# Minibinder design against Tail assembly chaperone E/41/14-like protein

The target is the Tail assembly chaperone E/41/14-like protein from Hyphomicrobiales.

Target sequence: MTTVTLSKPISHGDKEITSLTFHEPTVGDLIAGETVGGASKTGQVAATLAAMADIPYPVFKTISARDFIRIDRDTKDLVGNVEQDGTK

Starting binder sequence: MSLAELTTVIRRIIRAVRGGFPVKPVHFVVEFAIWEARELATDGEVEEAAAEVDREARAFRRGTPRERRRLVRALRRLKALVDREDRRERAAQ

Co-folded model of the target and the binder:
Amino acid sequence: MTTVTLSKPISHGDKEITSLTFHEPTVGDLIAGETVGGASKTGQVAATLAAMADIPYPVFKTISARDFIRIDRDTKDLVGNVEQDGTK
Amino acid sequence: MSLAELTTVIRRIIRAVRGGFPVKPVHFVVEFAIWEARELATDGEVEEAAAEVDREARAFRRGTPRERRRLVRALRRLKALVDREDRRERAAQ
Repeated sequence: MTTVTLSKPISHGDKEITSLTFHEPTVGDLIAGETVGGASKTGQVAATLAAMADIPYPVFKTISARDFIRIDRDTKDLVGNVEQDGTK
Repeated sequence: MSLAELTTVIRRIIRAVRGGFPVKPVHFVVEFAIWEARELATDGEVEEAAAEVDREARAFRRGTPRERRRLVRALRRLKALVDREDRRERAAQ
């Protein structure tokens, strides 16, 4: 598990979220991200991360881009960090 | 997100639930559909259908065939009403 403190807190209803804890995804979490994340890779990655953090995807979408980039980097070990980028 | 895109997402969710998708990720994707339906749609019947999906999702605890059938039935009704609102908005343009 990985816990990330947000530089800019987000809101879920009346609650303020200042940190997120990410679990290792199951295949179900990956498919859930593909199901709701839309056509873009960024959307699918974000939706998968929301599933890993056990928060609604619309809530996760309100994080700052800086926090998202940090989260994506810091959670690589949970999802595997050998994904090929567009350079191949 | 558009109403047309939401219709597509709900169709995928229905396929996943019928296909035996595990309980926890079912809750995740269904909650998204409810949220987006309430955000995007203005029709009171869509709100009623979203509430029905919410109730069936709460009852979806073990992923039994009966639980799956009930949730799918509610999702199909929501999808039909979202699709209807999408078509009505397109016709008004």

All structures here are computed, and every change in binding is a prediction rather than a measurement.

## Helix 2 and the surface around target P58

The first variant carries the binder edits F32→V/W35→V, and its predicted affinity is far lower than that of the starting design, which serves as the reference. In the reference, these aromatic residues lie about a turn apart on helix 2. F32 rests against target V36, Y57 and P58, while W35 covers target P56, P58 and V59. With both cut down to valine, the binder cannot be placed on the target with confidence. Lost nonpolar coverage is a likely cause, and valine is also a poor helix former, but the paired edits cannot show which position matters more.

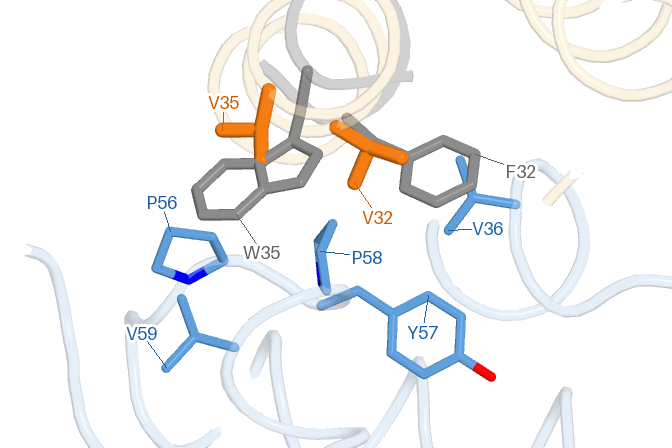
Binder F32→V/W35→V near target V36, P56, Y57, P58 and V59, with old side chains in gray, new ones in orange and target residues in blue. In every panel, a dashed line is a polar contact in that particular model; only those that persist from model to model count as bonds in the text.

With F32→A alone, computed binding goes down sharply, and again no reliable bound arrangement emerges. Alanine suits a helix well, so the loss more plausibly comes from removing the ring that spans target V36, Y57 and P58. Shrinking this position is enough to undo the modelled interface even with binder W35 present. The starting design remains the reference.

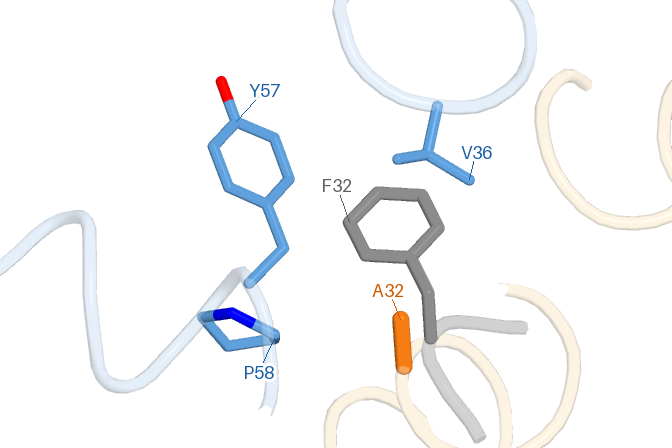
Binder F32→A beside target V36, Y57 and P58.

## Helix 1 and the edge near target T35

The pair R12→K/A80→R is computed to be favorable. On binder helix 1, R12 only grazes target E34 and T35, and the lysine keeps the positive charge while brushing just T35. Position 80, on binder helix 4, has no lasting contact with the target as either alanine or arginine. These contacts do not explain the gain, and neither edit can be credited separately. Both are carried into the new reference.

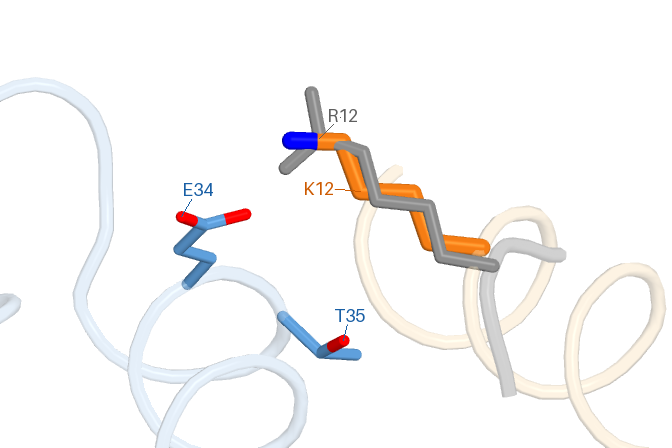
Binder R12→K beside target E34 and T35.

For A16→L, predicted affinity is higher. The alanine on binder helix 1 makes no persistent contact, whereas leucine reaches target I31 and T35. A longer nonpolar side chain is a natural partner for isoleucine and for the methyl group of threonine, so the gain probably comes from extending the hydrophobic interface onto helix 1. L16 joins the reference.

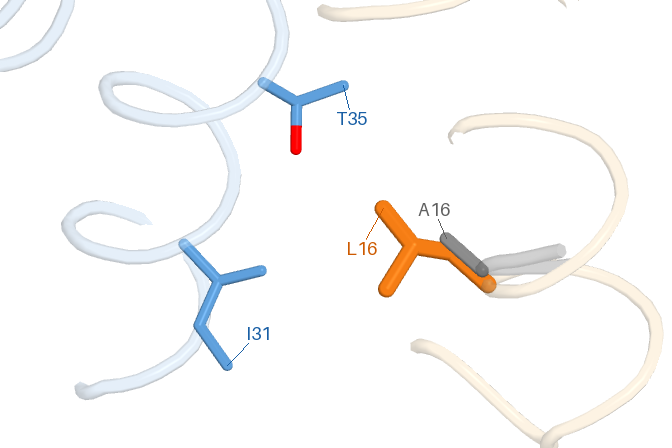
Binder A16→L beside target I31 and T35.

Computed binding goes down with I13→N. Both side chains make only glancing contact with target T35, and the differences appear elsewhere. Binder K12 now packs against target T35 and binder F28 against target V36, but F28 loses target Y57 and binder E31 loses target P56. One reading is that the isoleucine helps support the binder's helices, and that a polar residue less suited to a helix shifts how they meet the target. The reference keeps I13.

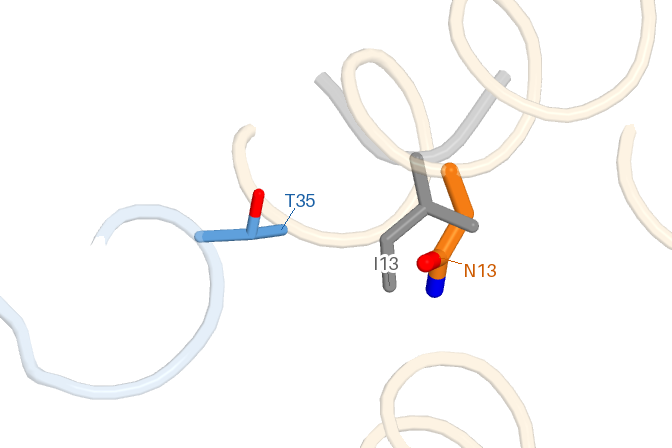
Binder I13→N beside target T35.

## The loop and helix 2 along target G28 to V36

F21→H leaves predicted affinity essentially unchanged. From a binder loop, F21 lies across target G28, I31 and A32. Histidine stays on G28 and I31, gives up A32 and forms a hydrogen bond to the backbone of G28. Elsewhere, binder F28 picks up target V36. The new interactions may offset the reduced nonpolar contact of the smaller ring. With no net gain, F21 stays.

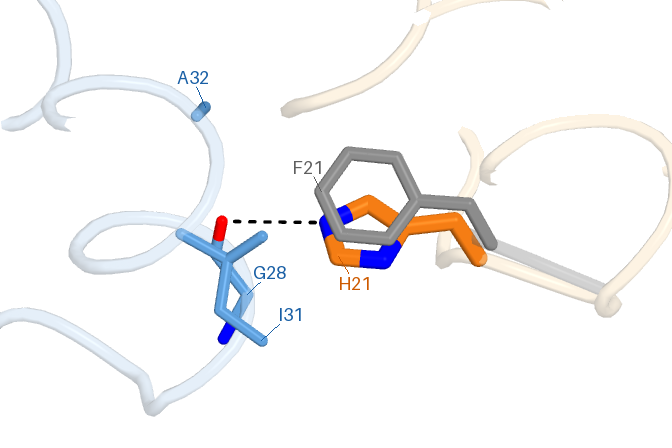
Binder F21→H beside target G28, I31 and A32.

The variant F21→I/F28→M is computed to be strongly unfavorable. It removes both the loop ring over target G28, I31 and A32 and the helix 2 ring that meets target A32, A50, A51 and Y57. The resulting complex is too uncertain for new contacts to be assigned. Both replacements are hydrophobic, which suggests that shape matters as well as nonpolar character, although this variant cannot divide the loss between them. Neither edit is kept.

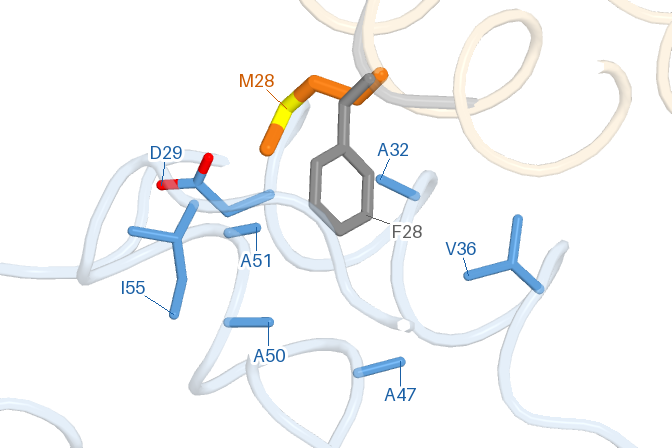
Binder F28→M, one of the paired edits, among target D29, A32, V36, A47, A50, A51 and I55.

Predicted affinity is much lower with V29→W. The valine on binder helix 2 sits against A32, T35 and V36 on the face of a target helix, and with tryptophan there the binder finds no dependable docking position. Where two helices approach closely, a compact side chain can fill the gap, whereas a bulky indole would probably hold them apart. V29 is retained.

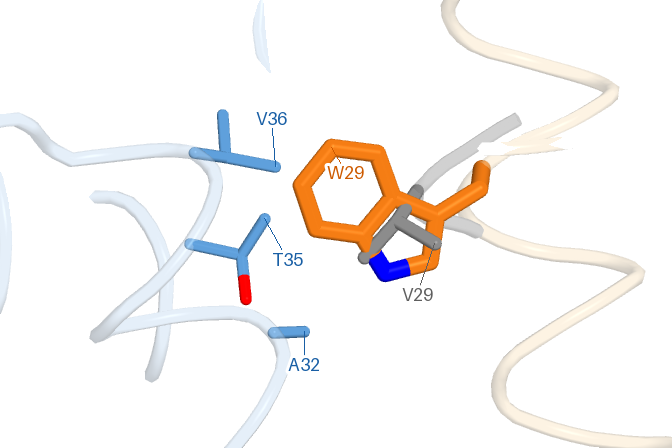
Binder V29→W beside target A32, T35 and V36.

With P25→N, computed binding goes up. The proline, early in binder helix 2, simply packs against target G28. Asparagine preserves that contact and adds hydrogen bonds to the G28 backbone and to target D29. Its neighbor, binder K24, also gains a salt bridge with D29. Glycine leaves its backbone accessible and aspartate is a good hydrogen bond acceptor, so this spot appears to suit a short amide that can donate hydrogen bonds, as proline cannot. This variant becomes the reference.

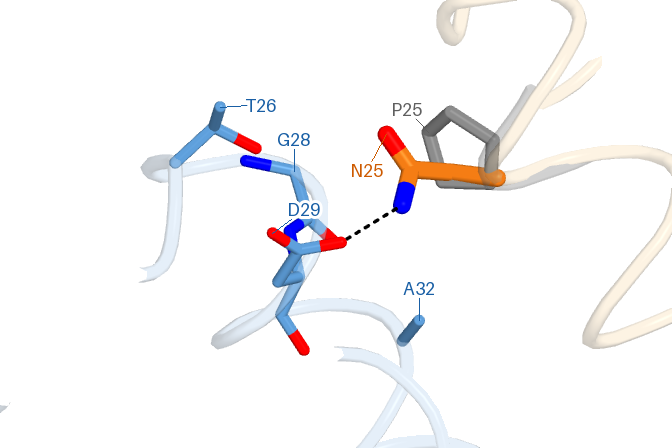
Binder P25→N beside target T26, G28, D29 and A32.

The edit F21→W is computed to be unfavorable. The larger ring still touches target G28 and I31 but exchanges A32 for V27, while binder V29 gains contact with target T35. Histidine also gave up A32 and had no net cost, so that loss alone is an incomplete explanation. Tryptophan may fit less well, and it lacks the backbone hydrogen bond that histidine offered in return. The reference keeps F21.

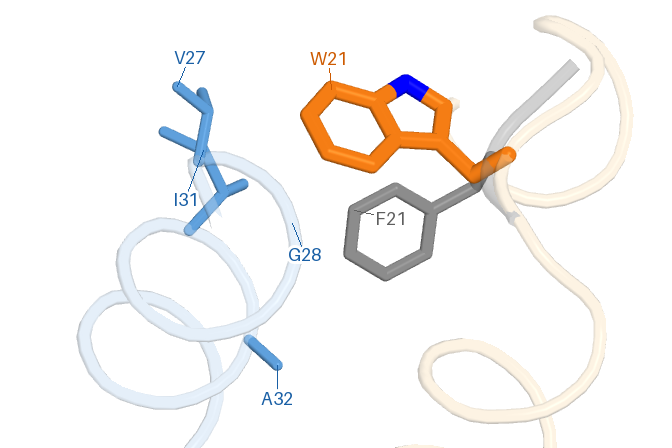
Binder F21→W beside target V27, G28, I31 and A32.

## Helix 2 across target A32 to V59

Predicted affinity is lower for F28→H. In the current reference, binder F28 meets target A32, V36, A50, A51 and Y57, linking separate helices of the target. Histidine holds on to only A50 and A51. A smaller, more polar ring seems unable to cover this largely hydrophobic site, and it gains no hydrogen bond in compensation. The edit is dropped.

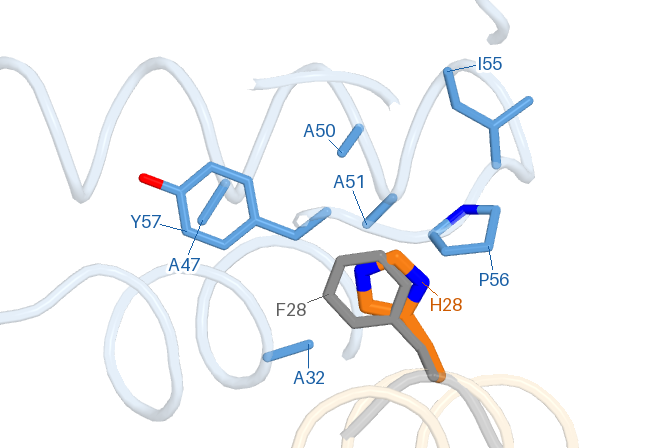
Binder F28→H among target A32, A47, A50, A51, I55, P56 and Y57.

E31→N is computed to be roughly neutral. The glutamate on binder helix 2 leans on P56 in a target loop, while the shorter asparagine makes no sustained contact. Removing both that contact and the negative charge has little effect, suggesting that this position is peripheral. E31 remains in the reference.

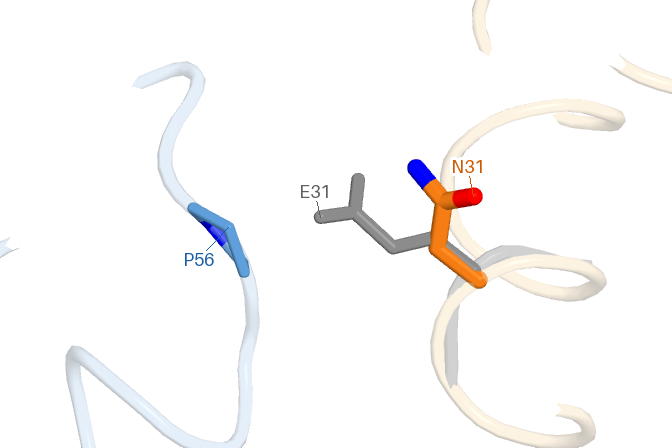
Binder E31→N beside target P56.

Computed binding holds about level with W35→H. In the current reference the tryptophan lies over target P58 and V59, and histidine keeps only P58. The full indole therefore appears dispensable, perhaps because a smaller ring can still lie against the proline. This fits the earlier finding that shrinking binder F32 causes a large predicted loss by itself, though it does not establish that valine would be tolerated at position 35. W35 is kept.

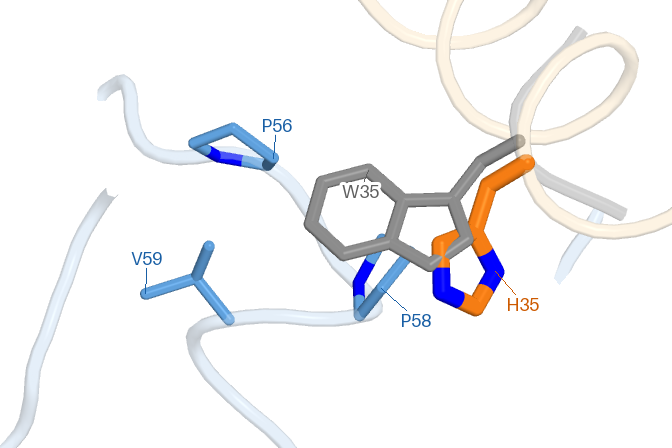
Binder W35→H beside target P56, P58 and V59.

V29→R is computed to be highly unfavorable. Binder V29 nestles against target A32 and V36 in this reference, and the arginine variant yields no trustworthy model of the complex. Arginine brings both length and charge to a nonpolar contact. Since uncharged tryptophan is similarly disruptive, limited room is the simplest shared explanation, with burial of the charge a possible added cost. The reference is unchanged.

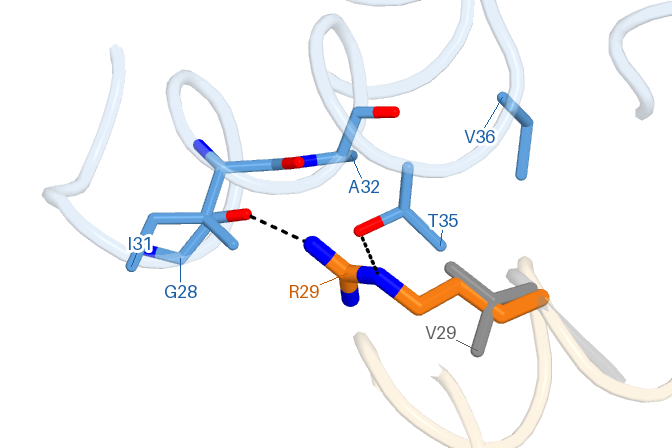
Binder V29→R beside target G28, I31, A32, T35 and V36.

With F28→L, computed binding goes down steeply. Leucine retains target A51 but loses A32, V36, A50 and Y57. Although hydrophobic, it is shorter than phenylalanine and has no flat face, and it fares worse than the more polar histidine. This points to the reach and shape of the ring as what the site needs. F28 stays.

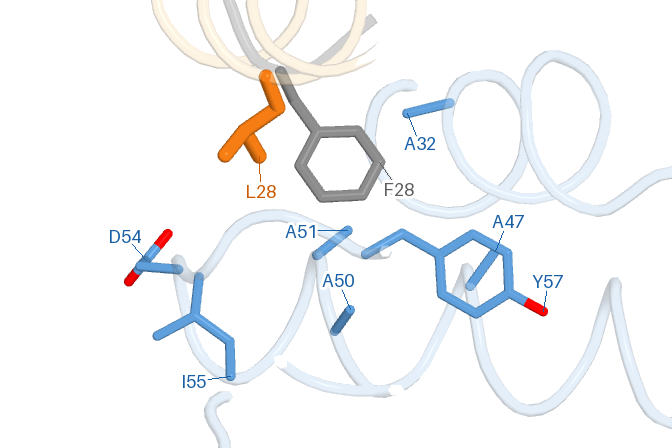
Binder F28→L among target A32, A47, A50, A51, D54, I55 and Y57.

For F28→M on its own, predicted affinity is far lower. Methionine likewise touches only target A51, so its length and flexibility apparently cannot replace a broad, rigid ring. This edit could account for much of the loss seen with F21→I/F28→M, although the reference has since changed and the effect of isoleucine at binder position 21 remains unknown. The edit is not carried forward.

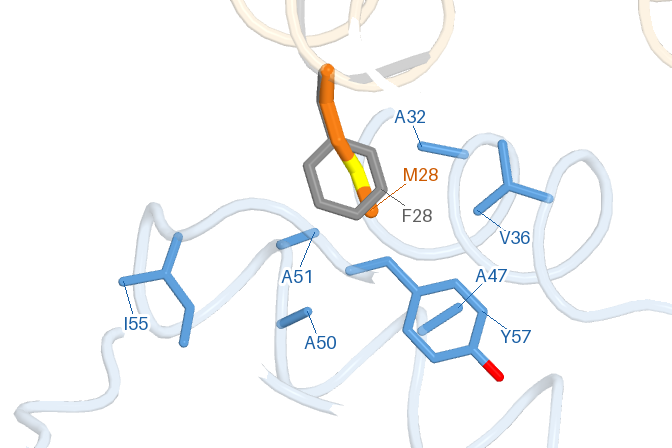
Binder F28→M among target A32, V36, A47, A50, A51, I55 and Y57.

## What the predictions favor at this interface

The best design overall carries R12→K/A16→L/P25→N/A80→R. Its modelled interface is confident, and its predicted affinity is far higher than that of the starting design.

Final binder sequence: MSLAELTTVIRKIIRLVRGGFPVKNVHFVVEFAIWEARELATDGEVEEAAAEVDREARAFRRGTPRERRRLVRALRRLKRLVDREDRRERAAQ

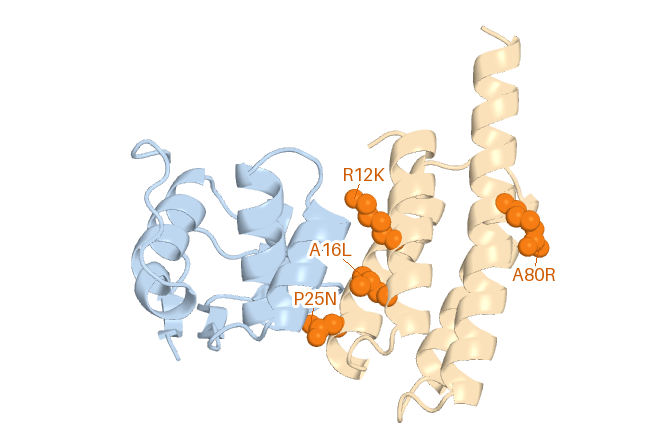
The whole final complex, with the target in pale blue, the binder in pale orange and side chains that differ from the start as orange spheres.

The predictions favor a hydrophobic core on binder helix 2. Position 28 wants phenylalanine to span target A32, V36, A50, A51 and Y57. Position 32 wants a large side chain over target V36, Y57 and P58, with phenylalanine the best tried. Between them, position 29 is best left as a compact nonpolar valine against target A32 and V36.

Around that core, the predictions favor leucine at binder position 16 against target I31 and T35, and a modest ring, phenylalanine or histidine, at 21 over target G28 and I31. The polar edge suits binder N25, which hydrogen bonds to target G28 and D29, alongside binder K24, which pairs with target D29 and D54. Binder positions 31 and 35 are more forgiving, accepting asparagine and histidine respectively, and K12 and R80 are supported only as a pair.

The edits to avoid on the binder, by these predictions, are histidine or an aliphatic replacement at 28, truncation at 32, a large side chain at 29, tryptophan at 21 and asparagine at 13.